Researcher: The target is a bacterial ArsR family transcriptional regulator.

Target sequence: MDYENAAELLKIMGHPTRLRILMHLKNENKCVKNIWESLSLPQANVSQHLILMKNKGILNSERKGSQICYFLNNKSVMNILKYLEGGSDGLNP

Starting binder: QSYDEYNDLDIEMEEKKDYYIIFFEYKNKNGKYEPFYAVIPKDEFDDVTFDDIFKERAKKIESQ

Folding the sequences together gives this model.
């Protein structure tokens, strides 16, 4: 069963900065460069979160010349993000 | 050297039970890429920045 993998996935996603990165990638729906610039966050901080999430299979990357772009291509993560974005029933009347 | 100056580095991560091993490449003064690594406990990963790691590595290189 995937309970350990699912718990690990949720644990990794459970960071505000990582959620911001993931939502940005979901909304862009492409391979995104310079994510730190779009989020107005330090590059080292964003890159650190990106490599963790890549290691966990949440993100993928491609090299484009001298830069690396990242994209979200994980259906479970996409669905979780959609639920979180639209699943605030207790907050919406 | 800060991490931001080498944003095109290939960074690899290896996961162990209680820690991550992060593999960086550093461009030396001869233009060659040299590997180095850092070990970060999993429970400290969100507290230790890559910029801090690069700063500590630069101090060690300069002191040698």
């Amino acid at each position: 069963m995937d309970y350990e993998n699912a718990a690990e996935l949720l644990k990794i996603m459970g960071h505000p900065t990582r959620l911001r990165i993931l939502m940005h990638l979901k909304n862009e729906n492409k391979c995104v460069k310079n994510i730190w610039e779009s989020l107005s966050l330090p590059q080292a901080n964003v890159s650190q979160h990106l490599i963790l999430m890549k290691n966990k299979g949440i993100l993928n990357s491609e090299r484009k010349g001298s830069q690396i772009c990242y994209f979200l291509n994980n259906k479970s993560v996409m669905n979780i993000l959609k639920y979180l974005e639209g699943g605030s029933d207790g907050l919406n009347p | 050297q800060s991490y931001d100056e080498y944003n095109d580095l290939d960074i690899e991560m290896e996961e162990k039970k209680d820690y991550y091993i992060i593999f960086f490449e550093y461009k030396n003064k001869n233009g060659k890429y040299e590997p180095f690594y850092a070990v970060i406990p999993k429970d400290e990963f969100d507290d230790v920045t890559f910029d801090d790691i690069f700063k500590e590595r630069a101090k060690k290189i300069e002191s040698q």

Modeller: The structures and binding effects discussed here, however plausible, are computed rather than measured.

Researcher: What does D8E/F45L do to the starting binder?

Modeller: It is strongly disfavored by the calculation, with no reliable pose. Binder D8, in a loop, only grazes target S66, but F45, in the first helix, packs against target Q48 and L52. Leucine may fill that space less well than a ring.

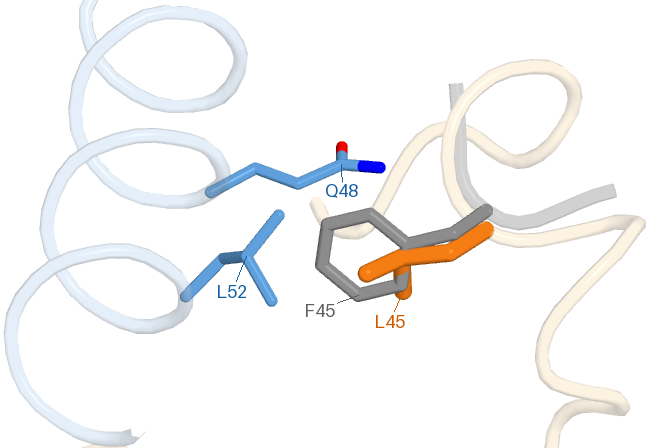
F45L beside target Q48 and L52, with the old side chain gray, the new one orange and target residues blue. These views use one predicted model apiece and draw its polar contacts as dashes; the text counts only contacts that most of the models share.

Researcher: And E12Q/M13I, in the first strand?

Modeller: A much poorer predicted binder, again without a dependable pose. Binder E12 hardly reaches the target, whereas M13 lies against target I51, L52 and N55. Branched isoleucine may not follow that surface as flexible methionine does.

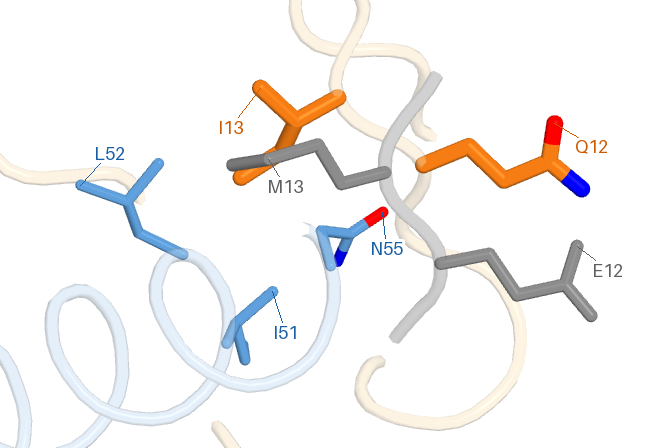
M13I and E12Q with target I51, L52 and N55.

Researcher: How does D8L/D46Q fare?

Modeller: It is expected to hurt. Binder position 8 still just brushes target S66. D46, in the first helix, packs on target H15 and forms a salt bridge with R18; neutral glutamine only skims R18, H49 and L52. The missing charge is a plausible cause.

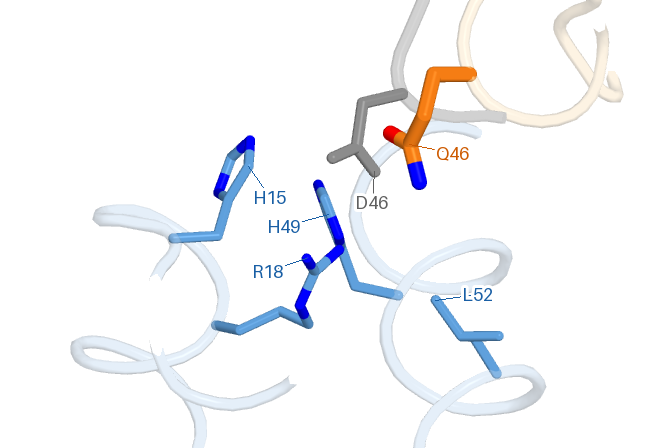
D46Q with target H15, R18, H49 and L52.

Researcher: What about D46Q/T49L?

Modeller: The calculation strongly disfavors it and finds no convincing pose. The acid facing target R18 is gone again, and binder T49, a loop residue at the edge of target Q48, becomes a hydrophobe that may suit this polar spot badly.

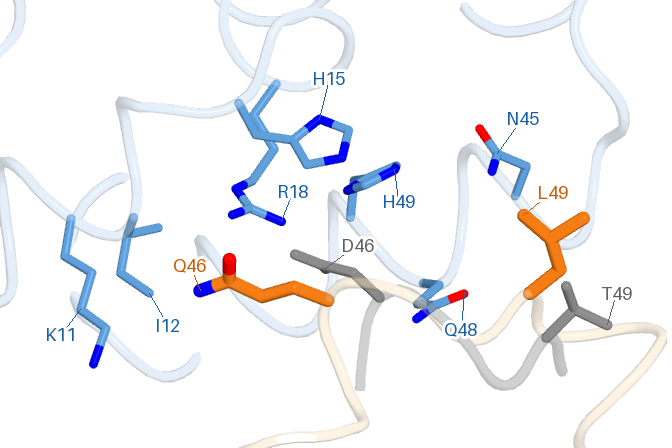
D46Q and T49L with target K11, I12, H15, R18, N45, Q48 and H49.

Researcher: M13V/Y20K?

Modeller: That is expected to hurt badly, and the binder's placement becomes uncertain. Valine shortens binder position 13. Y20, in the second strand, packs on target L52 and K56 and hydrogen-bonds to K56, which a lysine could repel.

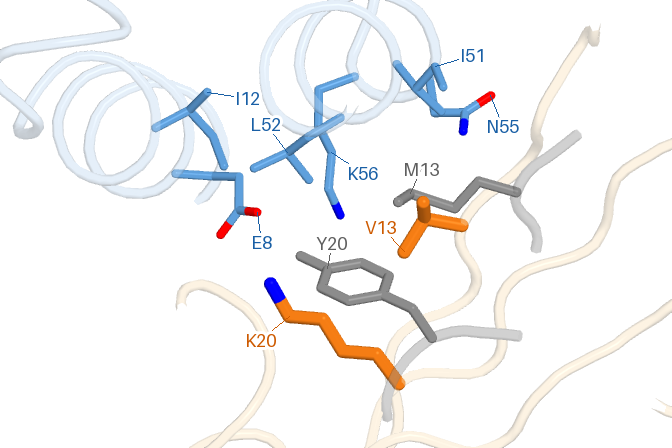
M13V and Y20K with target E8, I12, I51, L52, N55 and K56.

Researcher: What happens with D8G/E15W?

Modeller: It is a far poorer predicted binder, with no trustworthy pose. Binder E15, in the first strand, sits near the like-charged target E8 but pairs with target K56. Tryptophan cannot make that salt bridge, and glycine may loosen the binder's loop.

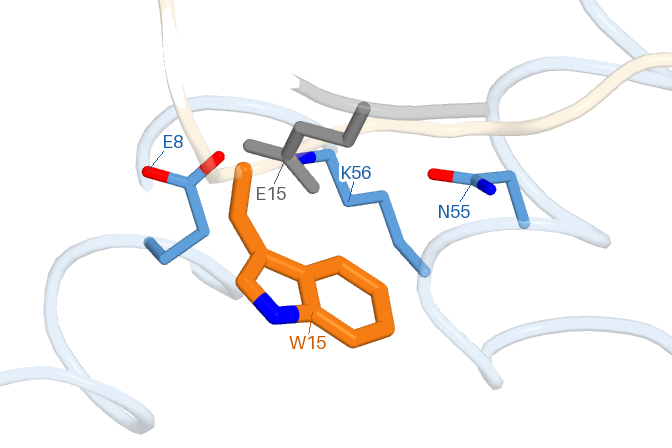
E15W, laid onto the reference pose, with target E8, N55 and K56.

Researcher: And E15K/D46T?

Modeller: Heavily disfavored by the calculation, and no clear pose emerges. Lysine might suit target E8, but the variant removes the acids that pair with target K56 and R18, probably the greater cost.

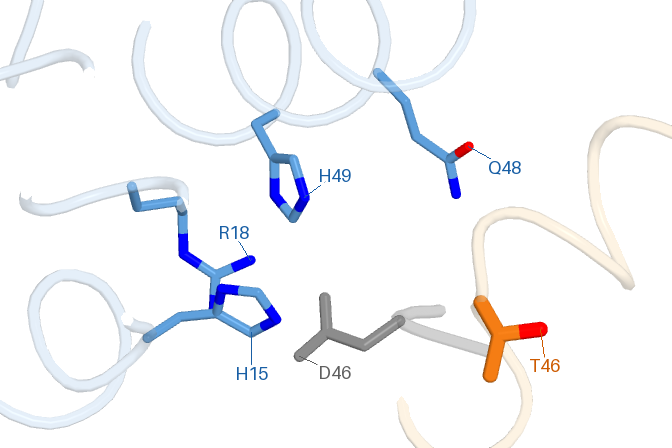
D46T, laid onto the reference pose, with target H15, R18, Q48 and H49.

Researcher: How about M13H/V48H?

Modeller: It is expected to hurt greatly, with no settled pose. A polar ring replaces the methionine against target I51 and L52. Binder V48, in a loop, hydrogen-bonds to target Q48 through its backbone, so any effect of histidine there may be indirect.

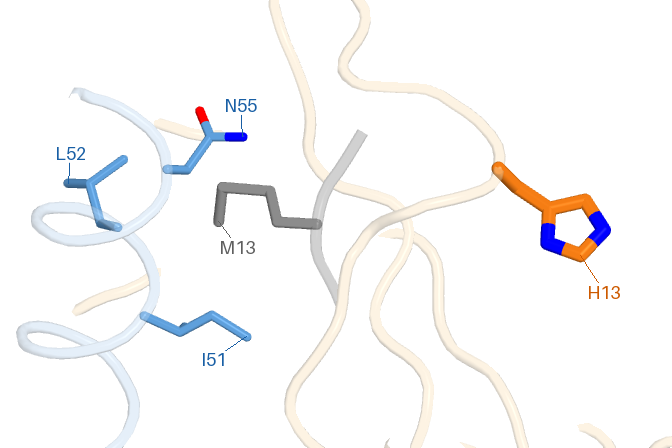
M13H, laid onto the reference pose, with target I51, L52 and N55.

Researcher: What if the pair is M13H/E15T?

Modeller: That too is a much poorer predicted binder that cannot be placed reliably. It gives up both the methionine and the acid facing target K56; either loss could be responsible.

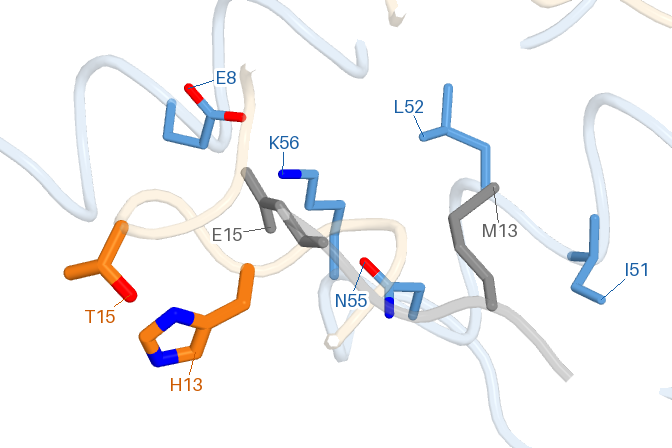
M13H and E15T, laid onto the reference pose, with target E8, I51, L52, N55 and K56.

Researcher: And D46Q/V48H?

Modeller: The calculation disfavors it sharply, giving no credible pose. D46Q retains a pose alongside D8L, so V48H may add trouble, perhaps by disturbing the binder loop that holds target Q48.

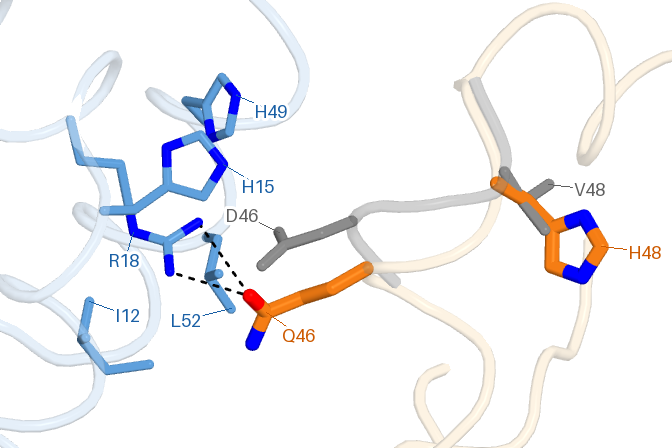
D46Q and V48H with target I12, H15, R18, H49 and L52.

Researcher: What does D10E/T49D do?

Modeller: It is strongly favored by the calculation and becomes the reference. Binder E10, in the first strand, keeps the salt bridge to target R63 with a longer side chain, while D49 gains a hydrogen bond to target N45. The pose shifts: binder L9 and F50 now pack on target A44, and binder D51 on target P42. Binder I11 and Y20 lose their packing on target I51 and K56, respectively. The gain cannot be assigned to either change alone.

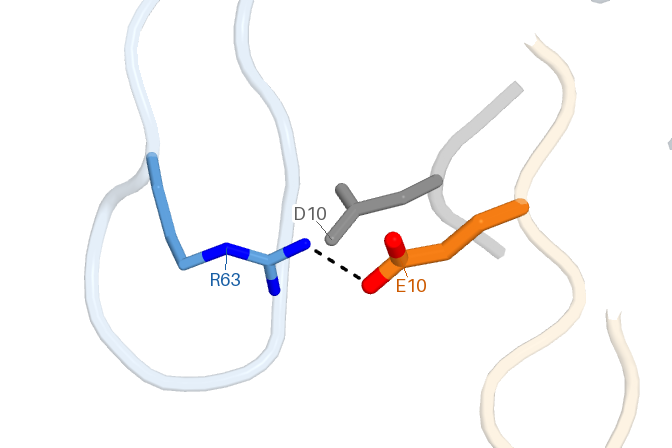
D10E with target R63, the old binder laid onto the new pose.

Researcher: From there, N7K/D51N?

Modeller: A far poorer predicted binder. Binder loop residue N7 has no stable contact, and lysine only grazes target Q43. In the second helix, binder position 51 trades target P42 for A44. These modest differences do not explain so large a drop.

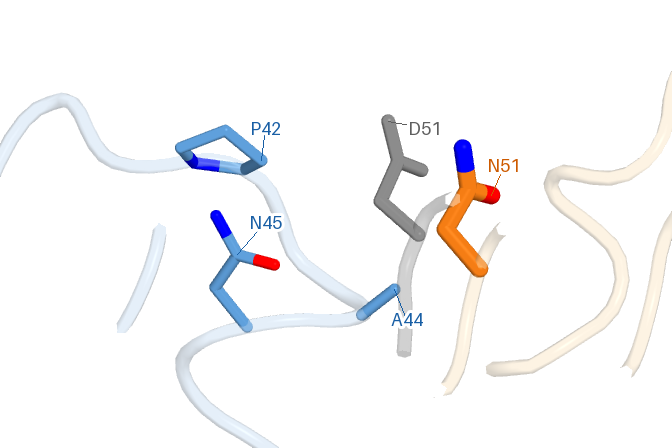
D51N with target P42, A44 and N45.

Researcher: What about F45Y/F54A?

Modeller: The pair is expected to hurt. Tyrosine preserves the ring's contacts and adds a hydrogen bond to the backbone of target Q48. The pose shifts, moving binder L9 from target A44 to I68. Binder F54, in the second helix, has no steady target contact, so shrinking it may weaken the binder's own fold.

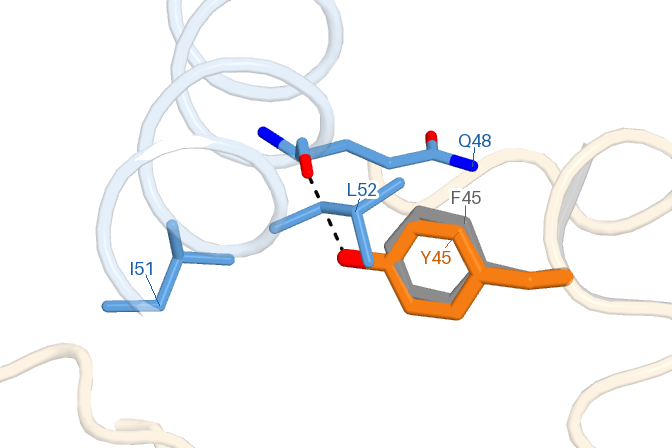
F45Y with target Q48, I51 and L52.

Researcher: M13Q/D49M?

Modeller: Strongly disfavored by the calculation, with the pose left uncertain. A polar amide now faces target I51 and L52, and the aspartate that bonds to target N45 gives way to a hydrophobe. Both plausibly contribute.

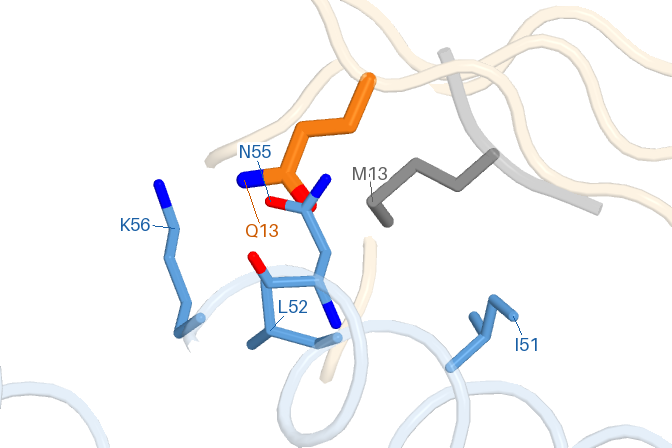
M13Q, laid onto the reference pose, with target I51, L52, N55 and K56.

Researcher: How does E10D/F45W compare?

Modeller: It is a poorer predicted binder. Tryptophan keeps the contacts with target Q48 and L52, but the pose shifts and binder M13 loses target L52. Binder D10 packs on target I68 instead of pairing with R63. Aspartate makes that salt bridge in the starting design, so length alone cannot explain its loss.

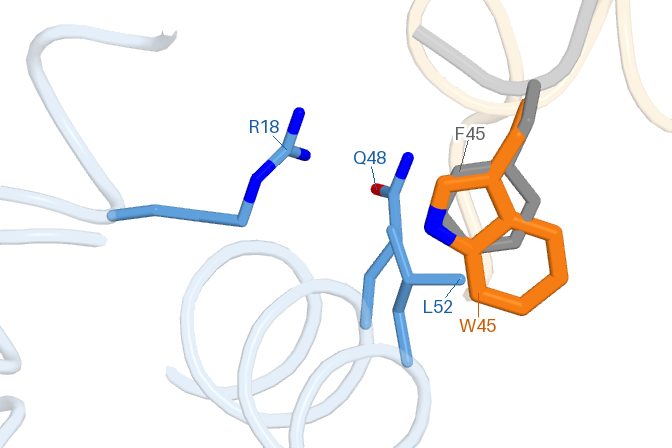
F45W with target R18, Q48 and L52.

Researcher: And E10W/D49R?

Modeller: The calculation disfavors it by a wide margin. Tryptophan rests against target R63 without a salt bridge, and arginine loses the bond to target N45, only brushing Q48. As the pose shifts, binder L9 leaves target A44 and binder D51 leaves P42. Together these suggest a preference for the two acids.

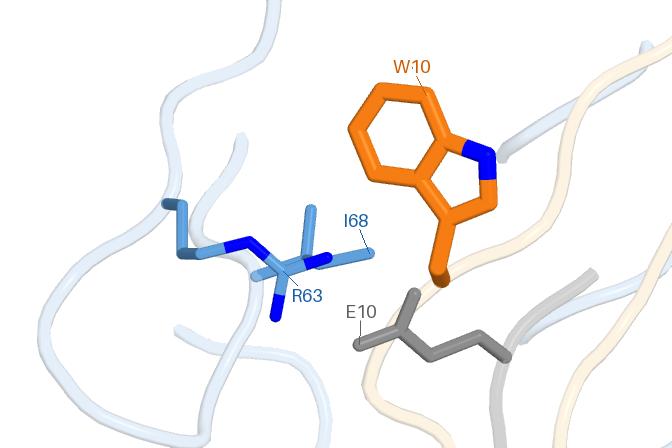
E10W with target R63 and I68.

Researcher: What about M13S/D46E?

Modeller: It is expected to hurt, though it keeps a pose. Binder E46 still pairs with target R18, but packs on L52 rather than H15. Small S13 retains only target I51. Binder E15 and Y20 also lose their bonds to target K56, which a new salt bridge from binder E12 to target R63 apparently fails to offset.

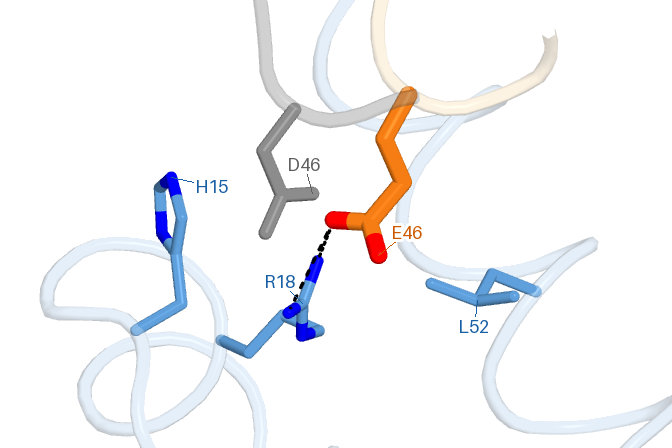
D46E with target H15, R18 and L52.

Researcher: What does I11M/F45Y do?

Modeller: It is favored by the calculation and becomes the reference. In the first strand, binder I11 only skims target A44, S47 and I51, whereas the longer methionine packs on all three. Tyrosine again adds its bond to the backbone of target Q48, and binder I22 gains packing on target I51. Since F45Y is disfavored when paired with F54A, its partner seems to matter; neither change is tested alone.

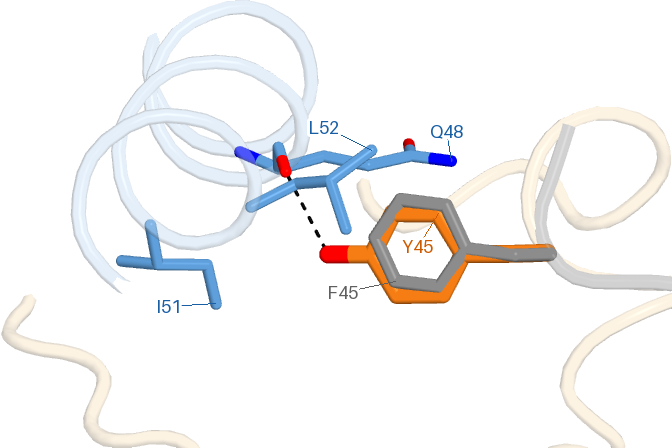
F45Y with target Q48, I51 and L52.

Researcher: Which design comes out best overall?

Modeller: The one carrying D10E/I11M/F45Y/T49D, a far better predicted binder than the start, with a confidently modelled interface.

Its sequence: QSYDEYNDLEMEMEEKKDYYIIFFEYKNKNGKYEPFYAVIPKDEYDDVDFDDIFKERAKKIESQ

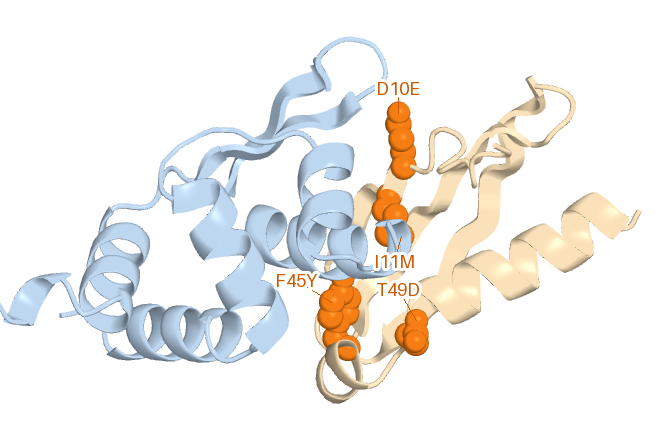
The whole final complex, with the target pale blue, the binder pale orange and side chains that differ from the start as orange spheres.

Researcher: So what does this target want from a binder?

Modeller: The predictions favor covering the helical face from target A44 to N55 with hydrophobic side chains: flexible methionines at binder positions 11 and 13, supported by L9, Y20, I22 and F50, and an aromatic ring at 45, tyrosine in the best design. Target Q48 takes hydrogen bonds from the backbone of binder residues 45, 48 and 50.

Around that face they favor acids, with binder E10, E15 and D46 pairing with target R63, K56 and R18, and binder D49 hydrogen-bonding to target N45.

They argue against neutralizing or reversing those charges, putting branched, small or polar residues at binder position 13, or shrinking binder F54. Because every variant combines two changes, these preferences for individual positions remain inferences.